Mutational analysis of a nanobody designed against a bacterial integrase SAM-like N-terminal domain-containing protein

Target, integrase SAM-like N-terminal domain-containing protein: MNEQKQLSEVIDLWKIDKKQYVKKSSFSAYTLLIENHLLPNFGNKIAIEEADVQNFVFQKLETGLSHKTIKDILIVLKMILKFGAKNKWLQYTPFDIQFPTEREKHTIEVLTKSDQKK

Starting nanobody (numbered sequentially along the chain, not by an antibody scheme): QVQLVESGGGLVQAGGSLRLACIASGRTSSIDVMAWFRQAPGKEREFVAAIYSIGDSTYYGESVKGRFTISRDNAKNTVYLQMNRLKPEDTAVYFCAASEEDSLEYDSPSKYQFWGQGTQVTVSS

Backbone model:
């Protein structure tokens, strides 16, 4: 029998489990990312699909978060989802998330400004 | 059941550059992070750089930040370490490592399940 849980419930159980295996500084960093980003966006979800995660990335990019911060958030999310799936509380399908490159973004901006100066 | 093979090591003059490669083979679909560590004689292994499969997120040790660049070939299970402005203190055996566990503890050797045999980098003046 599968016991479905919201992500917030899986996070609570994950914290209890994870606290015993990681450095205190790492656990504090995970908790910060969870509280600021994962709980507000996914806490009430029982299913998180690739499209949801991709939209989250685009929204956070628009707010000015760095690629590095967003990637750290996704690393923590993936840990929680794999934990939940291992315990059969939710389904996890590996996701392949697209990020615009720092070089690609800067190149596009430079070309646009150069083209306009003609 | 993952095997890692490093290449690209050798002797280089101070100020020079080298590019290391690490090719992963076997059951590579579950690898979430690959990293480089180095070990000089008589010293503990030192974290150099890591790259995650999610968005190719990268992390660097303080002693190499700004000089070394880790990258990944999206179509291949290959990770590169571009080492620029090499110094004699960069002399070490460089090890490739891989983990099937996502964690922000990228600089801890105990996080990594798979290790290569290492490649020697020697930087002379």
């Amino acid at each position: 029998m599968n016991e479905q849980k919201q992500l917030s419930e899986v996070i609570d159980l994950w914290k209890i489990d994870k606290k015993q295996y990681v450095k205190k500084s790492s656990f504090s960093a995970y908790t910060l990312l969870i509280e600021n980003h994962l709980l507000p966006n996914f806490g009430n979800k029982i299913a998180i699909e690739e499209a949801d995660v991709q939209n989250f990335v685009f929204q956070k990019l628009e707010t000015g978060l760095s690629h590095k911060t967003i990637k750290d958030i996704l690393i923590v999310l993936k840990m929680i989802l794999k934990f939940g799936a291992k315990n059969k509380w939710l389904q996890y399908t590996p996701f392949d998330i697209q990020f615009p490159t720092e070089r690609e973004k800067h190149t596009i901006e430079v070309l646009t400004k150069s083209d306009q100066k003609k | 059941q993952v095997q890692l093979v490093e290449s690209g090591g050798g002797l280089v003059q101070a100020g020079g550059s080298l590019r290391l490669a690490c090719i992963a083979s076997g059951r590579t679909s579950s690898i979430d992070v690959m990293a480089w560590f180095r070990q000089a004689p008589g010293k503990e292994r030192e974290f150099v750089a890591a790259i995650y499969s999610i968005g190719d997120s990268t992390y660097y040790g303080e002693s190499v930040k700004g000089r070394f660049t880790i990258s990944r070939d999206n179509a291949k299970n290959t990770v590169y370490l571009q080492m620029n402005r090499l110094k004699p203190e960069d002399t070490a055996v460089y090890f490739c490592a891989a983990s099937e566990e996502d964690s922000l503890e990228y600089d801890s050797p105990s996080k990594y399940q798979f290790w290569g045999q290492g490649t020697q980098v020697t930087v002379s003046s």

All structures and mutational effects described here were predicted by computation, and none was measured experimentally.

1. G55L/S57A was introduced into CDR2 of the starting nanobody, which served as the first template (the best design so far). The backbone of G55 had hydrogen-bonded to target K71, and S57 had rested against the same lysine. The predicted effect on binding, judged against the template, was neutral. L55 reached target K71, L74, I97, Q98 and F99 but lacked the backbone hydrogen bond, while A57 stayed against K71. Binder Y59 gained contact with target I75 and left K68, and binder I54 left target K78. The new nonpolar contacts may have been offset by these losses, and the template was unchanged.

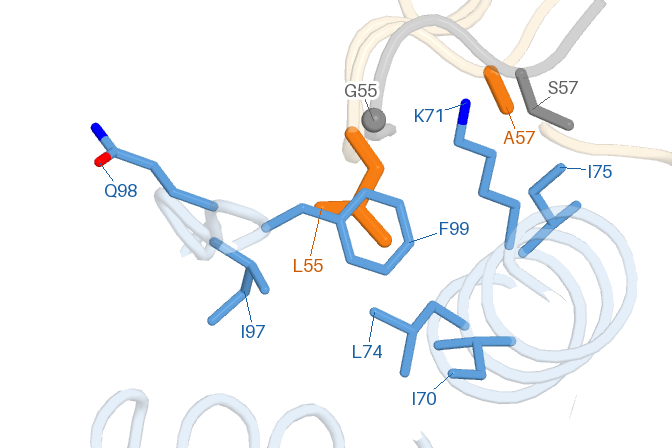
G55L/S57A near target K71, L74, I97, Q98 and F99, with old side chains in gray, new ones in orange and target residues in blue. Each close-up shows one of several predicted models, with close polar atoms joined by dashes; the text goes by what most predictions agree on, which may be fewer bonds.

2. S57A was tested alone, removing the hydroxyl from the serine that lay against target K71. With this mutation, the modelled complex seemed more tightly bound. A57 kept the K71 contact, and binder Y59 gained contact with target I75. The serine had made no hydrogen bond to the target, so a methyl group may have been a better match for the hydrocarbon stem of the lysine. The result also implied that G55L had cancelled this benefit in mutant 1. The S57A mutant became the template.

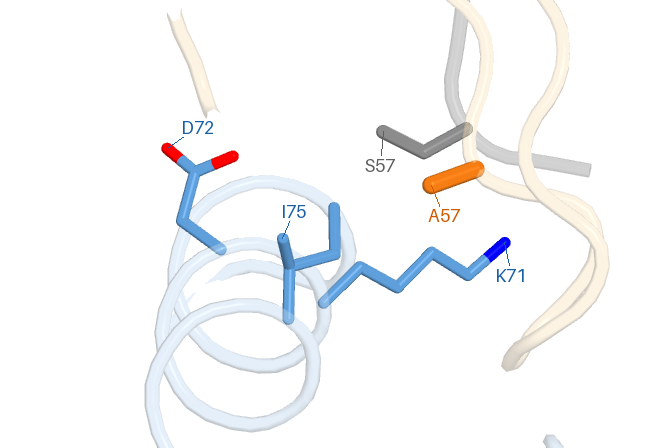
S57A with target K71, D72 and I75.

3. G55D placed a carboxylate at the CDR2 glycine whose backbone hydrogen-bonded to target K71. Binding was evaluated computationally, and the mutation hurt it severely. No reliable binding mode was obtained, so no contacts could be assigned to D55. Although a lysine was nearby, the leucine in mutant 1 had pointed toward a largely nonpolar patch formed by target L74, I97 and F99, where a charge would probably be costly to bury. The mutation was discarded.

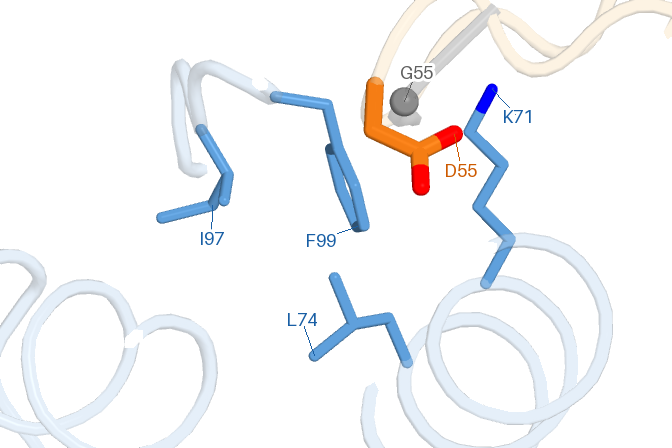
G55D with target K71, L74, I97 and F99.

4. E105A truncated a CDR3 glutamate that lay against target V22 and S26 and hydrogen-bonded to both S26 and the backbone of K23. The mutation was predicted to weaken binding to the target. A105 made none of these contacts and only grazed target Y30. The glutamate apparently anchored CDR3 to this loop and the adjoining helix, using a reach and hydrogen-bonding capacity that alanine lacks. E105 was retained.

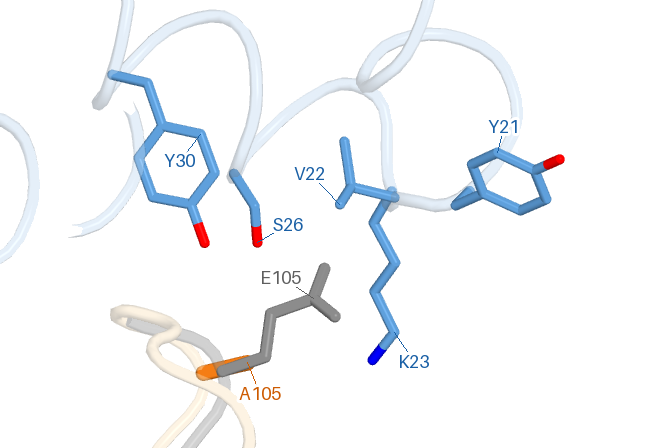
E105A with target V22, K23, S26 and Y30.

5. Y106R replaced a CDR3 tyrosine that had no persistent contact with the target. Relative to the template, the computed effect on binding was a large improvement. R106 formed a salt bridge with target D72, although it also came close to the positive charge of target K68. Binder D102 gained contact with target I75 while giving up a salt bridge to K82, and binder L104 gained contact with target V76. The new ion pair and the added packing of CDR3 against the helix probably outweighed the repulsion and the lost bridge. Y106R was carried forward with S57A as the new template.

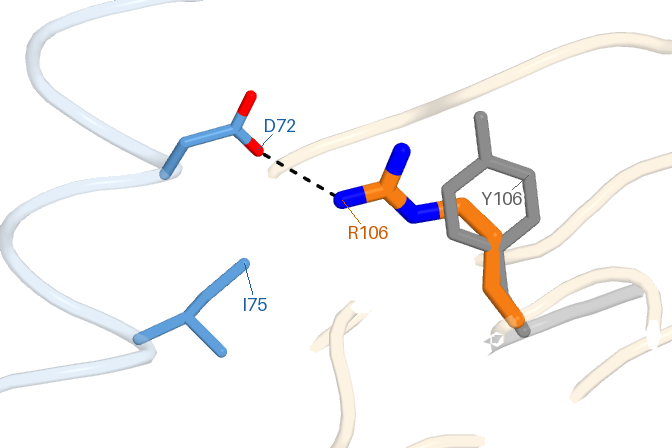
Y106R with target D72 and I75.

6. Y59R altered a CDR2 tyrosine that lay across target K68, D72 and I75 and hydrogen-bonded to D72. The predicted complex seemed far more loosely bound. R59 formed a salt bridge with target D72, close to the like charge of K68, but binder R106 lost its own bridge to that aspartate. The contact of binder D102 with target I75 and the hydrogen bond from binder K111 to the backbone of target Y21 also disappeared. The mutation thus seemed to exchange one salt bridge for another while sacrificing the packing of the aromatic ring. The template was kept.

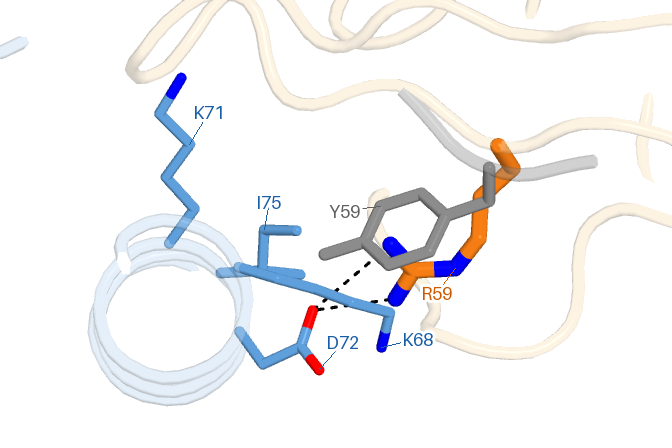
Y59R with target K68, K71, D72 and I75.

7. D32N neutralized the CDR1 aspartate that formed salt bridges with target K78 and K82. When binding was modelled, the mutation hurt it greatly. N32 made only a hydrogen bond to K78, and binder D102 lost contact with target I75. Because asparagine is nearly the same size and shape as aspartate, the result pointed to the negative charge as the feature needed beside these lysines. D32 was retained.

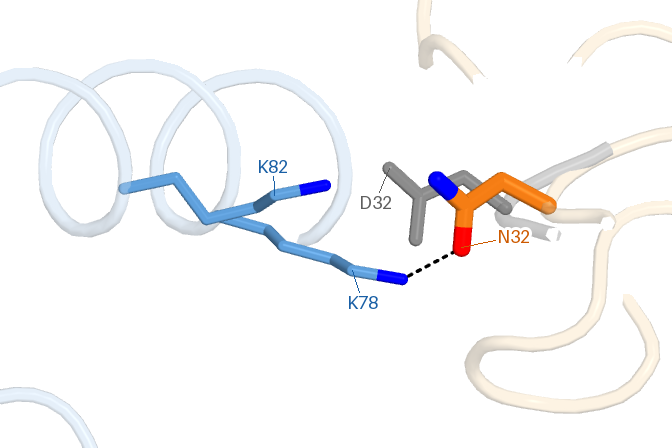
D32N with target K78 and K82.

8. R106K substituted another basic residue for the arginine that paired with target D72 and lay near K68. This mutation weakened predicted binding to the target. K106 made no lasting contact, and binder D102 no longer touched target I75. Positive charge alone was therefore apparently insufficient. The slightly longer arginine, whose guanidinium group can donate hydrogen bonds over a wider span, may have reached the carboxylate more easily. The arginine stayed in the template.

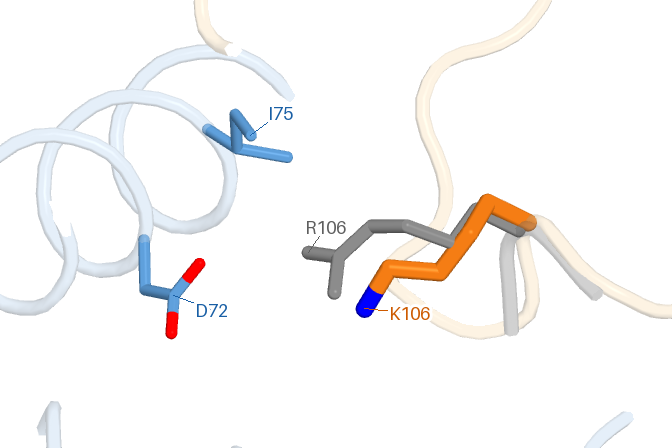
R106K with target D72 and I75.

9. Y52D replaced the CDR2 tyrosine that rested on target I75. The expected effect on binding, compared with the template, was a large reduction. D52 still touched I75 and gained a salt bridge with target K78, but binder Y59 lost its packing against target D72 and binder L104 lost its packing against I75. The ring may have supported these neighbors as well as covering the isoleucine. An extra salt bridge to a lysine already paired with binder D32 and D102 was evidently poor compensation, and the mutation was not adopted.

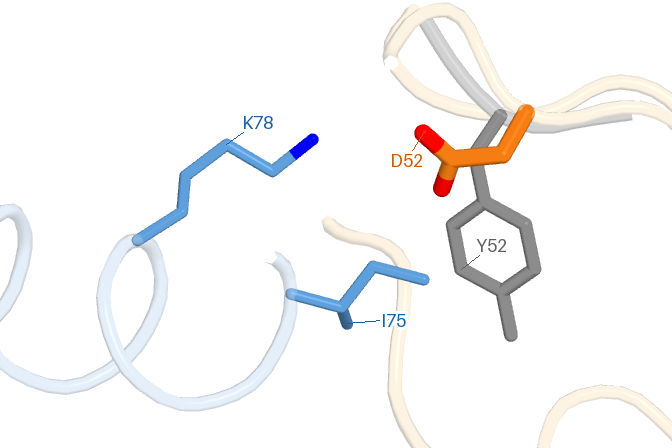
Y52D with target I75 and K78.

10. R106F put an aromatic ring in place of the arginine that bridged to target D72. With R106F, the computed complex appeared much more loosely bound. Like the original tyrosine, F106 found no stable partner on the target, and the contact between binder D102 and target I75 was again lost. Of the residues examined here, only arginine engaged D72, which suggested that the salt bridge mattered more than bulk. The template was unchanged.

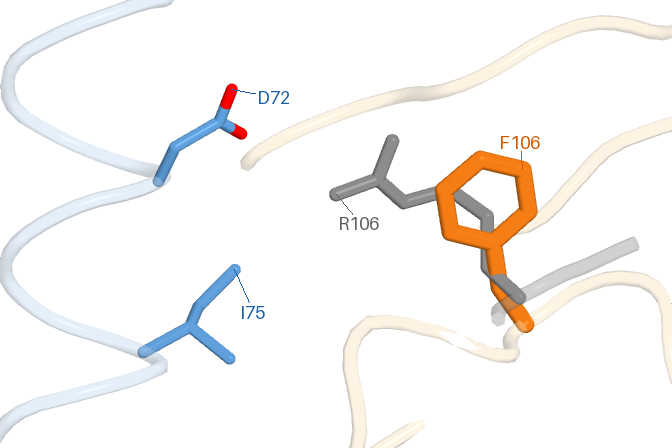
R106F with target D72 and I75.

11. Y59T shortened the residue that spanned target K68, D72 and I75 and hydrogen-bonded to D72, while preserving a hydroxyl group. In the binding prediction, the mutation did substantial harm. T59 made no consistent contact with the target. As with Y59R, the links from binder R106 to target D72, from D102 to I75 and from K111 to the Y21 backbone were lost. Since such different replacements caused the same losses, the tyrosine probably helped to position CDR3 in addition to making its own contacts. Y59 was retained.

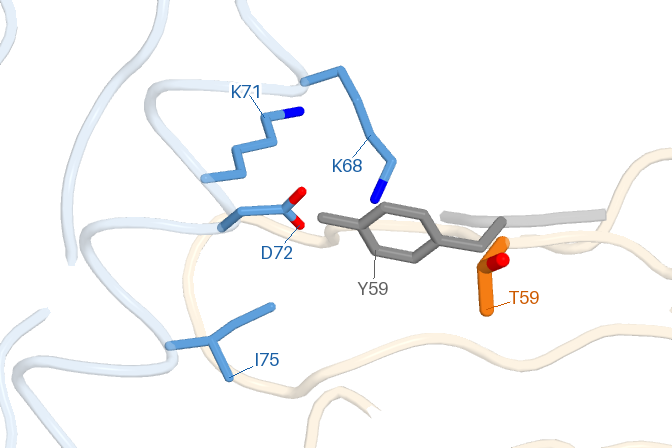
Y59T with target K68, K71, D72 and I75.

12. Y59R/D102F combined mutations in CDR2 and CDR3. Y59 had contacted target K68, D72 and I75, whereas D102 had lain against target I75, K78 and M79 and formed a salt bridge with K78. The pair was predicted to weaken binding sharply. The mutant could not be placed on the target with confidence, leaving its contacts unknown. Removing the carboxylate beside K78 may have contributed, but Y59R alone had already been very unfavorable, so the effect of D102F could not be separated. Neither mutation was kept.

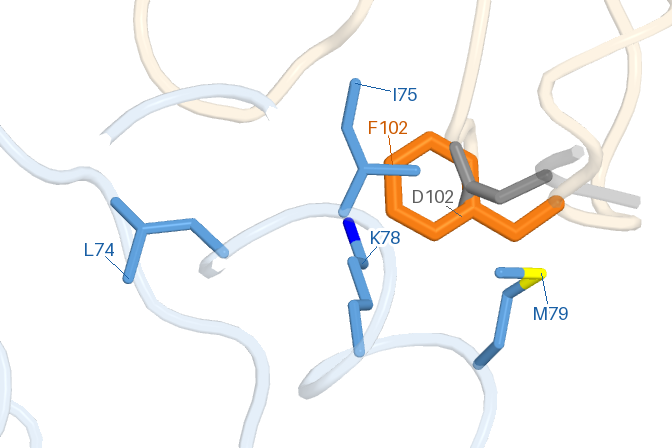
D102F with target L74, I75, K78 and M79.

13. A57M lengthened the small CDR2 side chain that touched target K71. Against the template, the modelled effect on binding was a steep reduction. M57 reached target K71, L74, I75 and F99, but binder I54 lost contact with I75, and the hydrogen bond from the binder G55 backbone to K71 was broken. Binder E105 also drew away from target V22. The methionine probably made room for itself by displacing well-seated neighbors, so a broader footprint for one residue did not mean a better interface. A57 was retained.

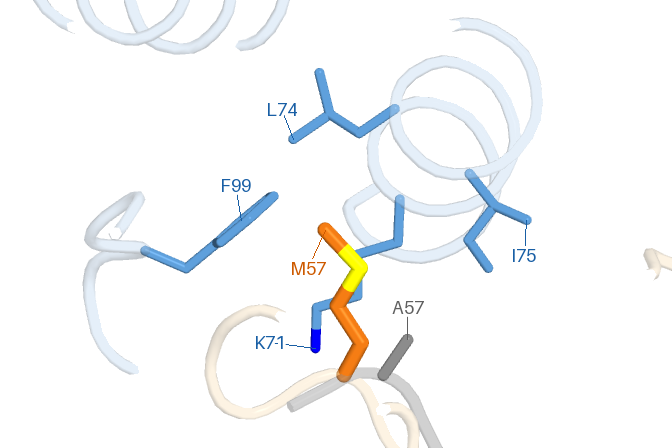
A57M with target K71, L74, I75 and F99.

14. Y52D/Y59G removed two CDR2 tyrosines, Y52 from target I75 and Y59 from target K68, D72 and I75. The resulting complex seemed far less tightly bound in the prediction. Neither new residue maintained a contact, and the nanobody shifted on the target. Binder S53 lost a hydrogen bond to target K78 and binder I54 left target L74 and I75, although binder E105 gained a hydrogen bond to target Y30. The individual contributions were not resolved, but the shift was consistent with the rings holding CDR2 against the helix. The template was kept.

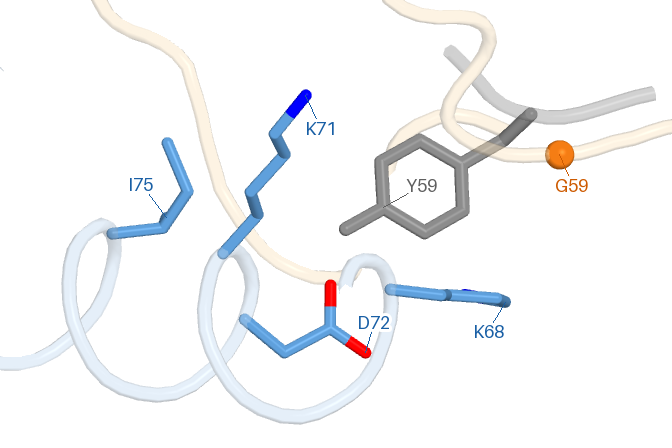
Y59G with target K68, K71, D72 and I75.

15. S53N modestly enlarged the CDR2 serine that hydrogen-bonded to target K78. Binding was computed for this mutant, and the change neither helped nor hurt appreciably. N53 made only marginal contact with K78. The serine hydrogen bond therefore appeared to contribute little, perhaps because binder D32 and D102 already supplied that lysine with charged partners. With no gain predicted, S53 remained in the template.

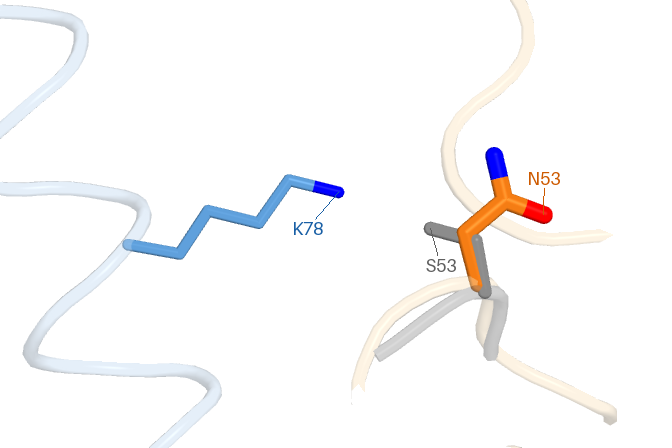
S53N with target K78.

16. I54W introduced a bulky ring at the CDR2 isoleucine that nestled against target L74, I75 and K78. The mutation was expected to weaken binding considerably. W54 touched L74 and K78 but not I75. The hydrogen bond from the binder G55 backbone to target K71 was lost, as were the contacts of binder D102 with target I75 and of binder E105 with target V22. The indole was probably too large for this site and disturbed the seating of both CDR2 and CDR3. I54 was retained.

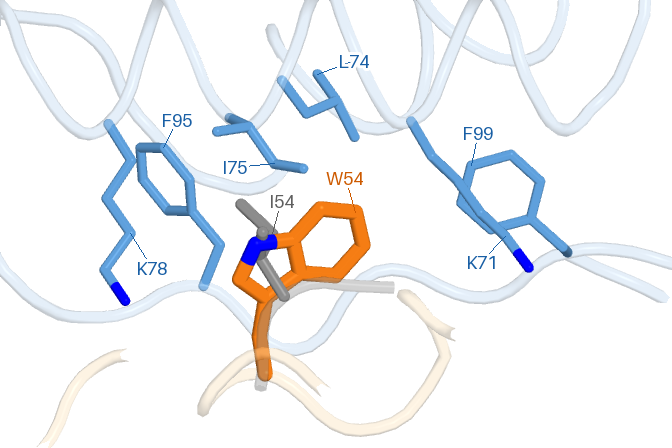
I54W with target K71, L74, I75, K78, F95 and F99.

17. M34T/G55A changed a CDR1 methionine that had no regular target contact, together with the CDR2 glycine whose backbone hydrogen-bonded to target K71. The predicted effect on binding, relative to the template, was an improvement. T34 likewise stayed out of contact, while A55 lay against target K71 and F99 in place of the hydrogen bond. A methyl group may have fitted the edge of the nonpolar patch without the bulk of leucine or the charge of aspartate. However, neither mutation was tested alone, and an indirect effect of M34T could not be excluded. Both were carried into the template.

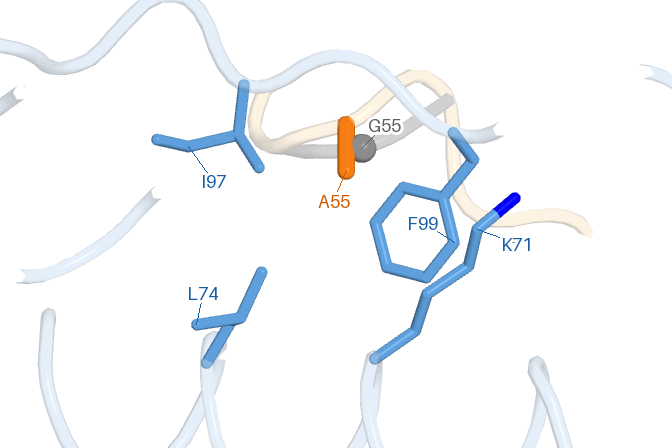
G55A with target K71, L74, I97 and F99.

18. Y52M/K111L replaced the CDR2 tyrosine on target I75 and the CDR3 lysine that hydrogen-bonded to the backbone of target Y21. With these mutations, the modelled complex seemed much more loosely bound. M52 still lay against I75, but L111 made no sustained contact. Binder L104 lost its packing against I75, as it had with Y52D, and binder E105 lost its hydrogen bond to the backbone of target K23. Loss of the ring, weaker attachment to the target loop, or both could have been responsible. Neither mutation was adopted.

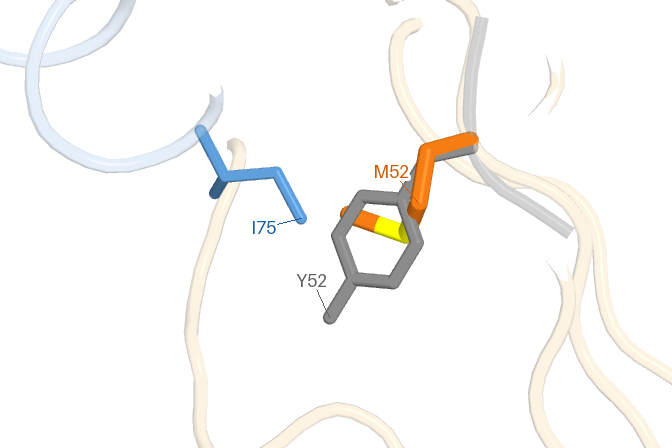
Y52M with target I75.

The best design overall was mutant 17, which carried M34T/G55A/S57A/Y106R. It was predicted to bind far better than the starting nanobody, and its interface was modelled with confidence.

Final nanobody: QVQLVESGGGLVQAGGSLRLACIASGRTSSIDVTAWFRQAPGKEREFVAAIYSIADATYYGESVKGRFTISRDNAKNTVYLQMNRLKPEDTAVYFCAASEEDSLERDSPSKYQFWGQGTQVTVSS

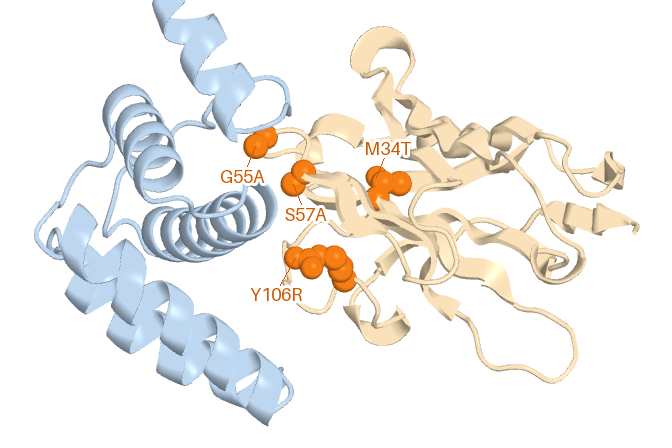
The whole final complex, with the target in pale blue, the nanobody in pale orange and the side chains that differ from the starting design as orange spheres.

Taken together, the predictions favored a binder that covered the target helical face from K68 to K82, with nonpolar packing around I75 and complementary charges on either side. Binder Y52, I54 and Y59 supplied much of that packing, and the models preferred tyrosine at 52 and 59 and isoleucine over tryptophan at 54. Target K78 and K82 called for a carboxylate at binder position 32, while target D72 was best served by arginine at 106 alongside the hydrogen bond from Y59. At the other edge, glutamate at binder position 105 was favored for hydrogen bonding to target S26 and the K23 backbone. Binder D102, S103, L104 and K111 also made contacts in the final model, but none was mutated in isolation. Near target K71 and F99, the predictions favored small nonpolar residues, namely alanine at binder position 57 and, less certainly, at 55. They argued against an acidic residue at 52 or 55, added bulk at 54 or 57, and any new contact or salt bridge gained by displacing those of neighboring residues.